The target is a STAS domain-containing protein from Marinilabilia.

Target sequence: MTNTVLKYEIIEEPGLIVRYLKGQIDLTSLFSLMLKSVEDKRYSKNFGVLYDIRDAEFVVQKESIEDFLGKVRGNSDIVARKRVAFLTMNPNQVVFSSLLNRLAVTGLFSLHTFSTLPSALSFLNVDSSFFQEVENTLQALKGTDD

Starting antibody Fv, numbered sequentially along each chain: VH: QVQLLESGAELARPGASVKLSCKASGYTFTNNEMQWVRQRPGQGLEWIGAIYPLTGFTRYSQKFKGKATLTADTSSSTASMQLSSLASEDSAVYYCAREFYAIDYWGQGTSVTVSS VL: DIQMTQSPSSLSASLGGKVTITCKANQDIGRLLAWYQHKPGKGPRLLIYYINFLESGISSRFSGSGSGRDYSFSISNLEPEDAATYYCLQLYGEIDTFGGGTKLEIK

Here is the predicted structure of the unmutated complex.
Amino acid sequence: MTNTVLKYEIIEEPGLIVRYLKGQIDLTSLFSLMLKSVEDKRYSKNFGVLYDIRDAEFVVQKESIEDFLGKVRGNSDIVARKRVAFLTMNPNQVVFSSLLNRLAVTGLFSLHTFSTLPSALSFLNVDSSFFQEVENTLQALKGTDD
Amino acid sequence: QVQLLESGAELARPGASVKLSCKASGYTFTNNEMQWVRQRPGQGLEWIGAIYPLTGFTRYSQKFKGKATLTADTSSSTASMQLSSLASEDSAVYYCAREFYAIDYWGQGTSVTVSS
Amino acid sequence: DIQMTQSPSSLSASLGGKVTITCKANQDIGRLLAWYQHKPGKGPRLLIYYINFLESGISSRFSGSGSGRDYSFSISNLEPEDAATYYCLQLYGEIDTFGGGTKLEIK
Repeated sequence: MTNTVLKYEIIEEPGLIVRYLKGQIDLTSLFSLMLKSVEDKRYSKNFGVLYDIRDAEFVVQKESIEDFLGKVRGNSDIVARKRVAFLTMNPNQVVFSSLLNRLAVTGLFSLHTFSTLPSALSFLNVDSSFFQEVENTLQALKGTDD
Repeated sequence: QVQLLESGAELARPGASVKLSCKASGYTFTNNEMQWVRQRPGQGLEWIGAIYPLTGFTRYSQKFKGKATLTADTSSSTASMQLSSLASEDSAVYYCAREFYAIDYWGQGTSVTVSS
Repeated sequence: DIQMTQSPSSLSASLGGKVTITCKANQDIGRLLAWYQHKPGKGPRLLIYYINFLESGISSRFSGSGSGRDYSFSISNLEPEDAATYYCLQLYGEIDTFGGGTKLEIK
């Protein structure tokens, strides 16, 4: 039985939303995480977004696509032209990233994928002095199960 | 219901410009990309470009860069395409189309005829 | 640019039969593939998106499959109304790209 994890943390300095995903992820659960993190009182529209999806596999169902796209496009905090970095080791995650890539191609996000944490953080304009704190945050998120 | 009402047929001379319009109704115009596609006589569908009305962000097929200019007027829910420097190969039916999860709604098409 | 190679360019089939049309991409397109029906004098009509999701109101006689670069579209139990030109469309790249089209005649 694979545990599913969708957790986030906000690091106010340097201004970063860190999202960790594990297991089989559907679009409904993903949107809930996105919404919860931008409704967090620490959130600012200027924050970059880091997704760690190296342990995740996305499941896309027909009924979820229309709802997900409508909800994302309708939320001005989610589509605030954020820099979005995906940390991935698995090309099979193209399914999820292709939907978000479509939104980026249409101008809603600045989205890129990376195979290493330092390269993702550099894209997000995170100074190297914060790299260990982000790594520690990711390890803490990975250590929690629901 | 979603409707896309395209402007009427155009007859133009070589070297002229035309502006095609597409009035949208039945959905939130600013939240969906508007796309433009053409079909020349006896040919397949060719994608021209798209505009996202909320931001004005545009993307174009390489073939149509410099030929087509896309705009959107959010107050009237109208997308427009200007075709410049018309030539005989620009004679075609031009469609506007909404994109959501795919291109899901299309106009009926506007015929453009370029003749000397 | 992502190129879509659609085949065959035309075909004829009998009422009640089945046909299959293929599209091949020159790269992986992340399941962002749709199929359209186009009849003269009308705008194209969306049939299938995301490889195999049937658009609302479209008959289950239409189906799609595929992965990576190779995609198929089928119509079963052919009806006279199915005479049309069919197109695949990729929605992955910075620009969208149609296949060359397949003209279907019903005998």

All structures and binding changes here are computed predictions, not lab measurements.

Round 1 tries light-chain p.Asp96Leu, and with it in place, predicted binding is far weaker than for the starting design. Asp96, in CDR-L3, forms a salt bridge with the target's Arg102. Leucine has no charge to offer that arginine, which probably explains why the variant has no reliable binding position. The aspartate stays.

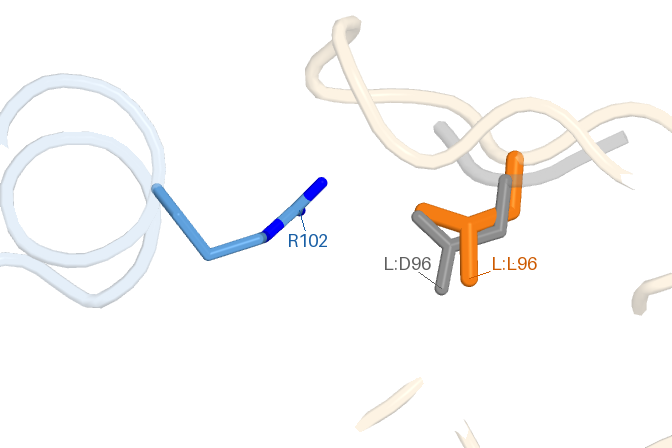
Light-chain p.Asp96Leu beside target Arg102, with the old side chain in gray, the new one in orange and the target in blue. In every panel, a dashed line is a polar contact in that particular model; the description keeps to bonds found in a majority of the models.

Were the binder to take on round 2's heavy-chain p.Arg59His, the expected result would be a large loss of binding. Arg59, in CDR-H2, rests against the target's Val105 and lies near its Arg102. Removing one of two neighboring positive charges sounds helpful, but histidine leaves the complex without a convincing arrangement. Arginine's reach may matter more than the repulsion, and it is retained.

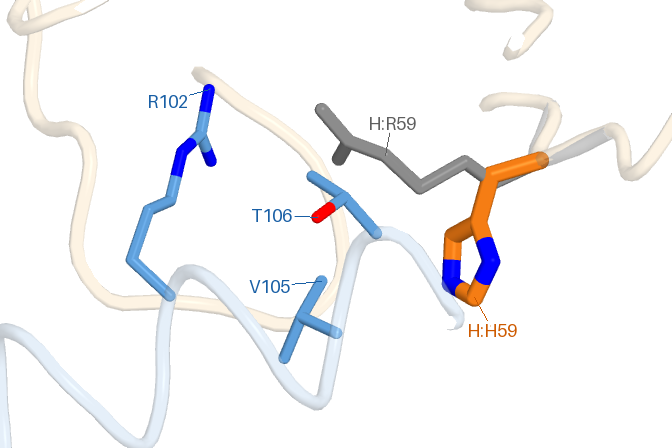
Heavy-chain p.Arg59His, overlaid on the earlier pose, with target Arg102, Val105 and Thr106.

For light-chain p.Gly30Val in round 3, the predicted outcome is a steep drop in affinity. This CDR-L1 glycine makes a backbone hydrogen bond to the target's Ser98, whereas the valine variant cannot be placed with confidence. Glycine allows backbone shapes that branched valine resists, so the loop may need that freedom. The mutation is dropped.

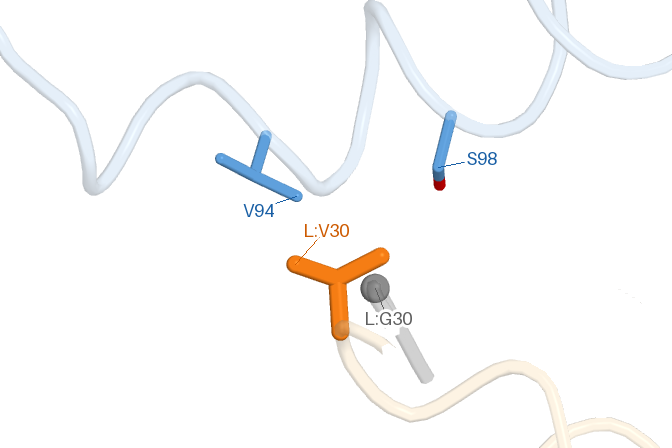
Light-chain p.Gly30Val, overlaid on the earlier pose, with target Val94 and Ser98.

With round 4's light-chain p.Tyr50Arg in place, modelled binding is much weaker than for the starting design, which remains the best design so far. Tyr50, in CDR-L2, lies against the target's Val60, Ile65 and Leu99. No dependable pose emerges with arginine, plausibly because a charged group is costly to bury against such a greasy patch.

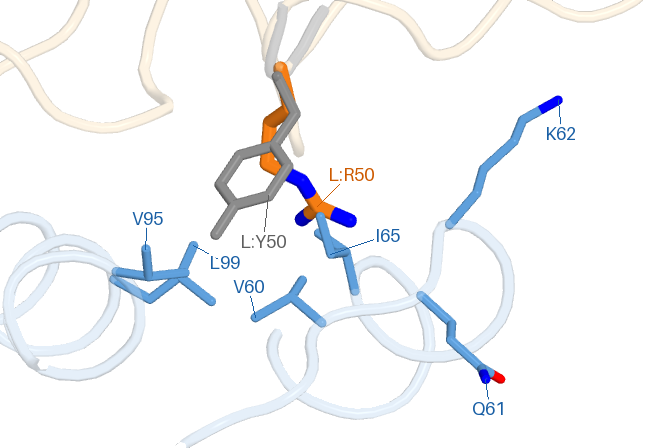
Light-chain p.Tyr50Arg, overlaid on the earlier pose, with target residues including Val60, Ile65 and Leu99.

Giving the binder light-chain p.Arg31Ala in round 5 results in a predicted improvement in binding. In CDR-L1, Arg31 touches the target's Val95. Alanine keeps that contact, adds the target's Val94 and makes a backbone hydrogen bond to its Ser98, while light-chain Gly30 loses its own bond to that serine. Light-chain Tyr50 and Phe53 also let go of the target's Val60 and Gln61, respectively. A nonpolar side chain likely suits this valine-bearing helix better than a charged one, and Ala31 is carried forward.

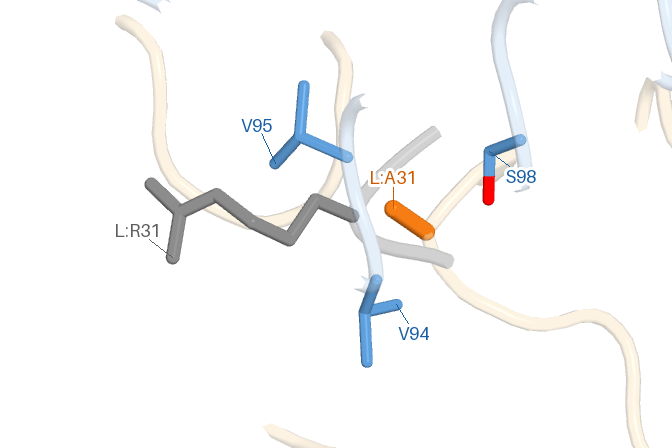
Light-chain p.Arg31Ala with target Val94, Val95 and Ser98.

Round 6 brings heavy-chain p.Arg59Lys, and the predicted outcome is a large loss of affinity against the best design so far. Arg59 now contacts the target's Val105 and Thr106, still close to its Arg102. Lysine preserves the charge yet yields no trustworthy complex, suggesting that arginine's length or flat guanidinium group matters. Arginine stays.

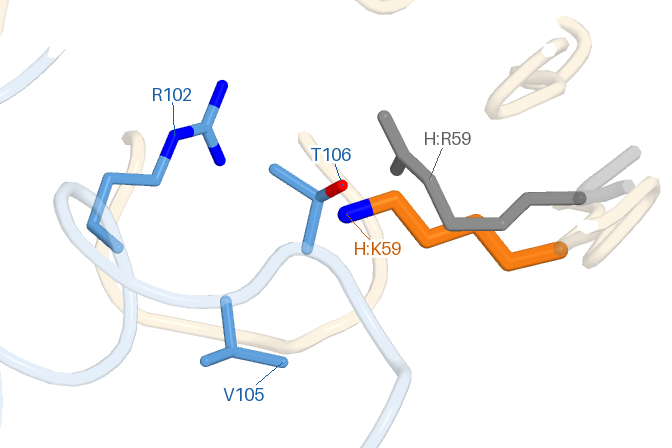
Heavy-chain p.Arg59Lys with target Arg102, Val105 and Thr106.

With light-chain p.Tyr92Met in round 7, computed binding is stronger than for the best design so far. By this stage the CDR-L3 tyrosine sits against the target's Asn101 and makes a backbone hydrogen bond to it. Methionine does exactly the same, so the contacts do not explain the gain. Met92 joins Ala31 in the light chain.

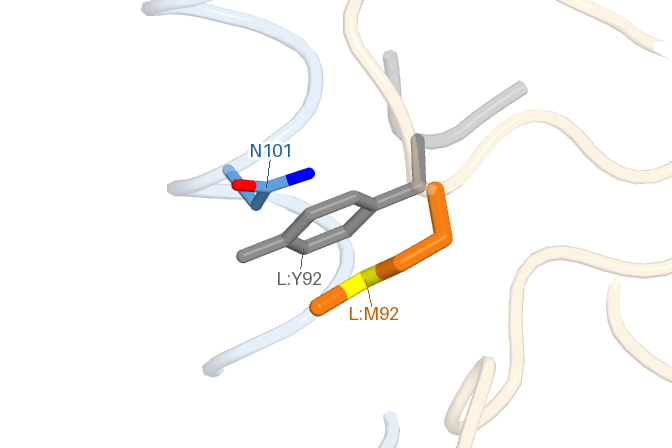
Light-chain p.Tyr92Met with target Asn101.

Were this updated binder to adopt heavy-chain p.Arg59Lys, as round 8 asks, the result would be a large predicted loss of binding. Lysine remains near the target's Arg102 but touches its Thr106 instead of Val105, and the antibody shifts. Some contacts form, including those of light-chain Leu32 and Tyr50 with the target's Leu99. However, heavy-chain Asn31 loses its hydrogen bond to the backbone of target Arg73, and heavy-chain Phe100 and Thr55 lose their packing against target Arg73 and Arg81, respectively. Even a conservative swap can apparently unsettle other loops, and this one is discarded.

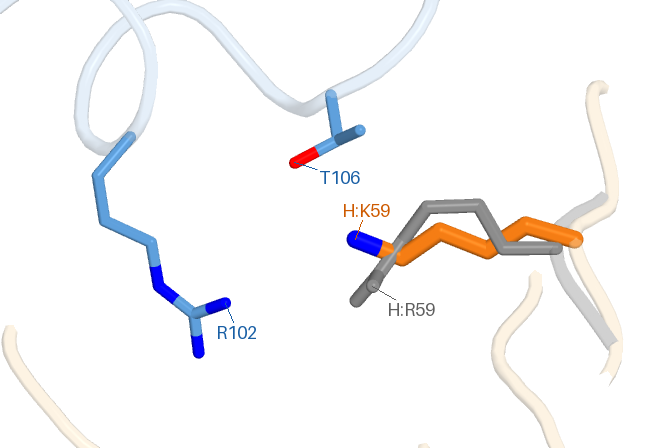
Heavy-chain p.Arg59Lys with target Arg102 and Thr106, the old binder overlaid on the new pose.

For round 9's heavy-chain p.Phe100Gly, the prediction is a sharp fall in affinity. This CDR-H3 phenylalanine lies across the target's Leu69, Gly70 and Arg73. Glycine keeps the backbone hydrogen bond to Arg73 but none of the packing. Heavy-chain Asn31 also loses its bond to that arginine's backbone, and heavy-chain Thr55 leaves the target's Arg81. The ring's nonpolar surface seems to be what counts, and Phe100 is kept.

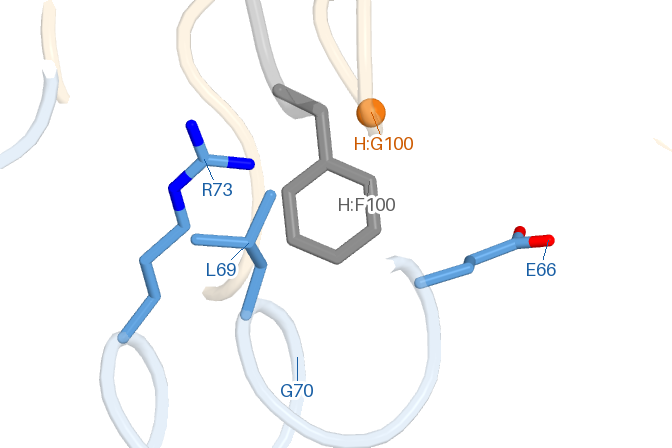
Heavy-chain p.Phe100Gly with target Glu66, Leu69, Gly70 and Arg73.

With light-chain p.Met92Leu in round 10, predicted binding is far weaker than for the best design so far. Leucine retains the backbone hydrogen bond to the target's Asn101 but no longer nestles against it, and heavy-chain Thr55 parts from the target's Arg81. Tyrosine and methionine both reach farther and both make the packing contact, so leucine may be too short or awkwardly branched. Methionine stays.

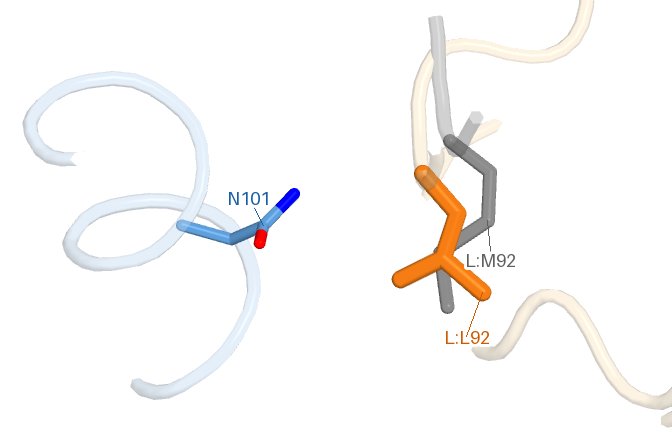
Light-chain p.Met92Leu with target Asn101.

Round 11 combines heavy-chain p.Leu54Tyr with light-chain p.Ala31Met, p.Tyr49Asp and p.Gly93Val, and taking them on would bring a large expected loss of binding. Beforehand, heavy-chain Leu54 in CDR-H2 meets the target's Arg81. In the light chain, Ala31 engages target Val94, Val95 and Ser98, framework Tyr49 leans on target Lys62, and Gly93 in CDR-L3 only grazes target Arg102 and Val105. The variant finds no credible fit. Crowding by larger side chains or loss of the Tyr49 ring could contribute, but no single mutation can be blamed, and the set is dropped.

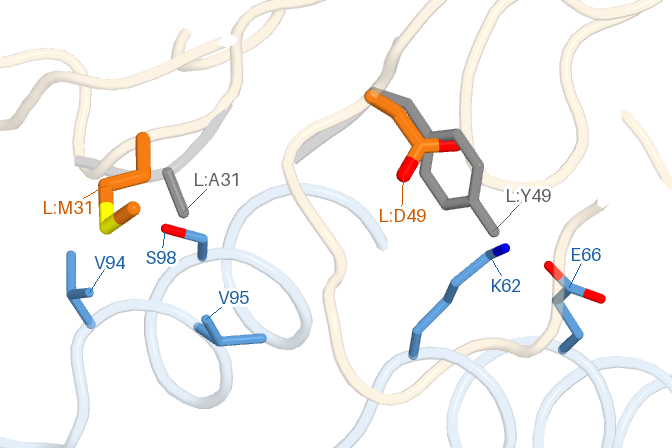
Light-chain p.Ala31Met and p.Tyr49Asp, overlaid on the earlier pose, with target Lys62, Glu66, Val94, Val95 and Ser98.

Round 12 pairs heavy-chain p.Tyr52Trp and p.Arg59Ser with light-chain p.Leu32Asn and p.Tyr50Thr, and the predicted outcome is a major loss of affinity. In the best design so far, heavy-chain Tyr52 in CDR-H2 covers target Gly107 and Leu108, and heavy-chain Arg59 touches target Val105. Light-chain Leu32 in CDR-L1 meets target Ser98, and light-chain Tyr50 meets target Ile65 and Val95. The variant's placement is too uncertain to read new contacts. Arg59 and Tyr50 are plausible suspects, given their earlier sensitivity, but this round cannot separate the effects. None of the mutations is kept.

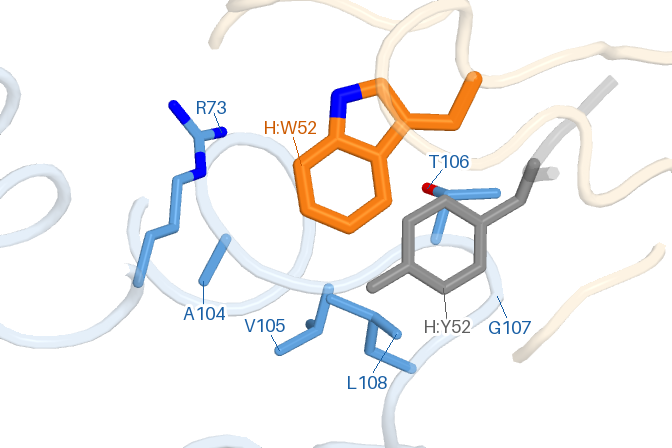
Heavy-chain p.Tyr52Trp with target residues including Arg73, Val105, Gly107 and Leu108.

With light-chain p.Ala31Phe in round 13, modelled binding is weaker than for the best design so far. The ring reaches the target's Val60 and Leu99 and keeps Val95, but gives up Val94 and the backbone hydrogen bond to Ser98. As the antibody shifts, light-chain Leu32 gains target Val95 and Leu99, and heavy-chain Phe57 replaces Tyr52 against target Leu108. Heavy-chain Arg59 and Phe100 lose target Val105 and Gly70, respectively. In this setting the new packing apparently fails to repay the losses, so alanine stays.

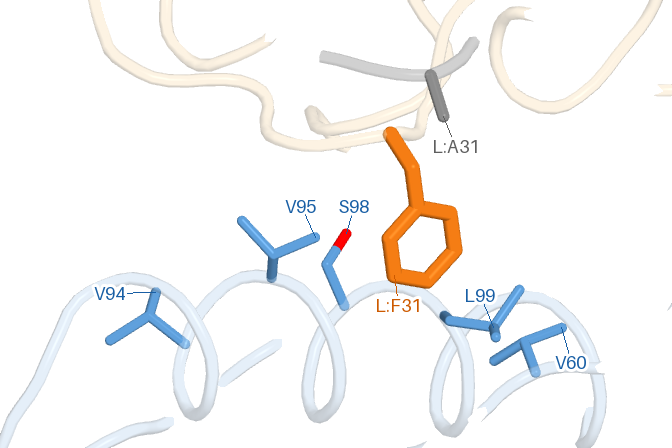
Light-chain p.Ala31Phe with target Val60, Val94, Val95, Ser98 and Leu99.

Were the binder to take on heavy-chain p.Leu54Phe in round 14, the computed result would be a loss of binding. Leucine contacts the target's Arg81, while phenylalanine moves to its Val79. Heavy-chain Asn31 loses its hydrogen bond to the backbone of target Arg73, and heavy-chain Phe100 stops packing against that arginine. The looser hold there may outweigh the new hydrophobic contact, and the mutation is set aside.

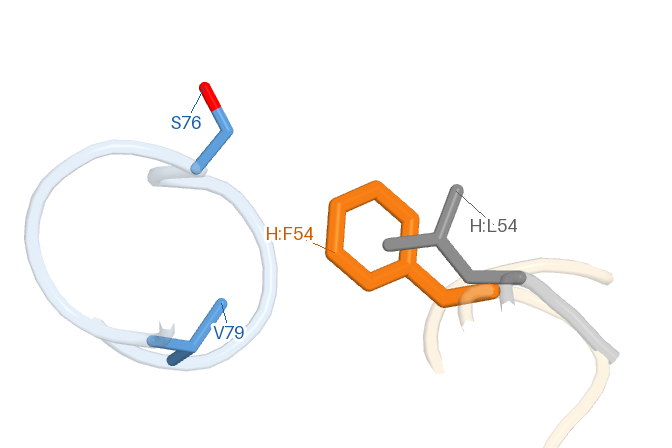
Heavy-chain p.Leu54Phe with target Ser76 and Val79, the old binder overlaid on the new pose.

Round 15 combines heavy-chain p.Asn31Glu, p.Glu33Ile and p.Leu54Phe with light-chain p.Ala31Phe, and the predicted outcome is a gain of affinity. In CDR-H1, Glu31 keeps a backbone hydrogen bond to target Arg73 and packs against it, though asparagine's bond to that residue's backbone is gone. Nearby, heavy-chain position 33 trades a salt bridge with target Arg102 for hydrophobic contact with target Phe109. Heavy-chain position 54 moves from target Arg81 to Ser76 and Val79. Light-chain Phe31 lies against target Val95 and Leu99, giving up alanine's contacts with Val94 and Ser98.

The whole antibody resettles, too. Heavy-chain Ala50, Tyr52 and Phe57 gain target Phe109, Val105 and Arg81, respectively, while heavy-chain Tyr52, Arg59 and Phe100 lose target Leu108, Val105 and Gly70. Each new phenylalanine lowers predicted binding on its own, so the gain seems to depend on context, perhaps the new packing around target Phe109. No mutation can take sole credit, and all four are carried forward.

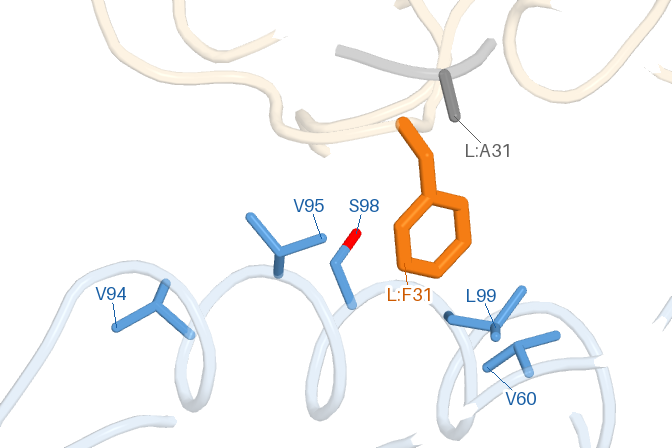
Light-chain p.Ala31Phe in round 15, with target Val60, Val94, Val95, Ser98 and Leu99.

With heavy-chain p.Phe57Leu, p.Arg59Asn, p.Glu99Tyr and p.Tyr101His in round 16, predicted binding is far weaker than for the best design so far. Before the change, Phe57 in CDR-H2 touches target Arg81, Leu108 and Phe109, and heavy-chain Arg59 also rests on Phe109. In CDR-H3, Glu99 forms a salt bridge with target Arg102, and Tyr101 lies against target Glu66. The variant has no reliable docking arrangement. Losing a charge pair along with aromatic surface is a plausible cause, though the individual effects are unknown, and the set is rejected.

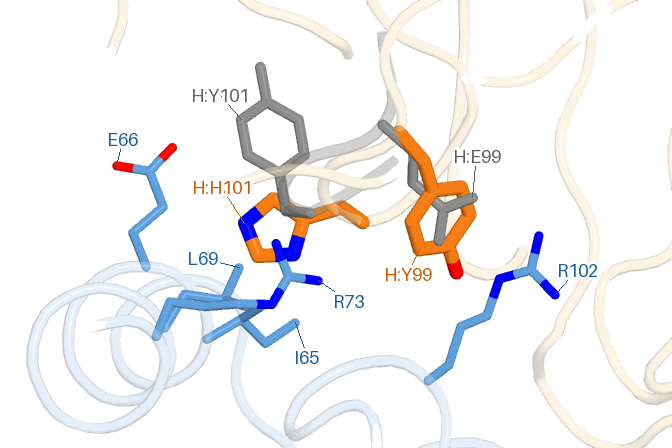
Heavy-chain p.Glu99Tyr and p.Tyr101His, overlaid on the earlier pose, with target Ile65, Glu66, Leu69, Arg73 and Arg102.

The best design overall comes from round 15, with a confidently modelled interface and far better predicted binding than the start. Relative to the starting antibody, it carries heavy-chain p.Asn31Glu, p.Glu33Ile and p.Leu54Phe, plus light-chain p.Arg31Phe and p.Tyr92Met.

Final sequence: VH: QVQLLESGAELARPGASVKLSCKASGYTFTENIMQWVRQRPGQGLEWIGAIYPFTGFTRYSQKFKGKATLTADTSSSTASMQLSSLASEDSAVYYCAREFYAIDYWGQGTSVTVSS VL: DIQMTQSPSSLSASLGGKVTITCKANQDIGFLLAWYQHKPGKGPRLLIYYINFLESGISSRFSGSGSGRDYSFSISNLEPEDAATYYCLQLMGEIDTFGGGTKLEIK

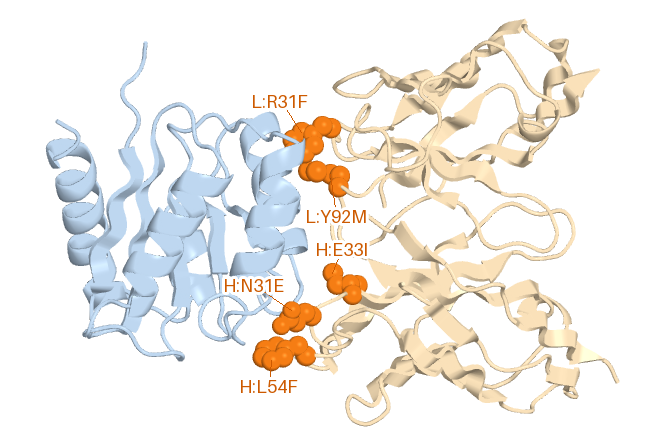
The whole final complex, with the target in pale blue, the binder in pale orange and side chains that differ from the start as orange spheres.

So what does this target want from a binder? The predictions favor acidic partners for its Arg102, supplied by light-chain Asp96 and heavy-chain Glu99, although only Asp96 is tested alone. Along the target's helices they favor nonpolar and aromatic side chains: light-chain Tyr50 against Ile65 and Leu99, light-chain Met92 against Val94, Val95 and Ser98, and heavy-chain Phe100 against Leu69. Light-chain position 31 does better with alanine than arginine, while phenylalanine comes out ahead only in combination.

On the target's loops, the favored design surrounds Phe109 with heavy-chain Ile33, Ala50, Phe57 and Arg59, and sets heavy-chain Phe54 against Ser76 and Val79. Heavy-chain Glu31, Ile33 and Phe54 are best treated as a package with light-chain Phe31.

The predictions argue against a positive charge at light-chain position 50, valine in place of light-chain Gly30, leucine at light-chain positions 92 or 96, and stripping the ring from heavy-chain Phe100. They also favor leaving heavy-chain Arg59 alone: despite the like charge next door, neither histidine nor lysine stands in for it.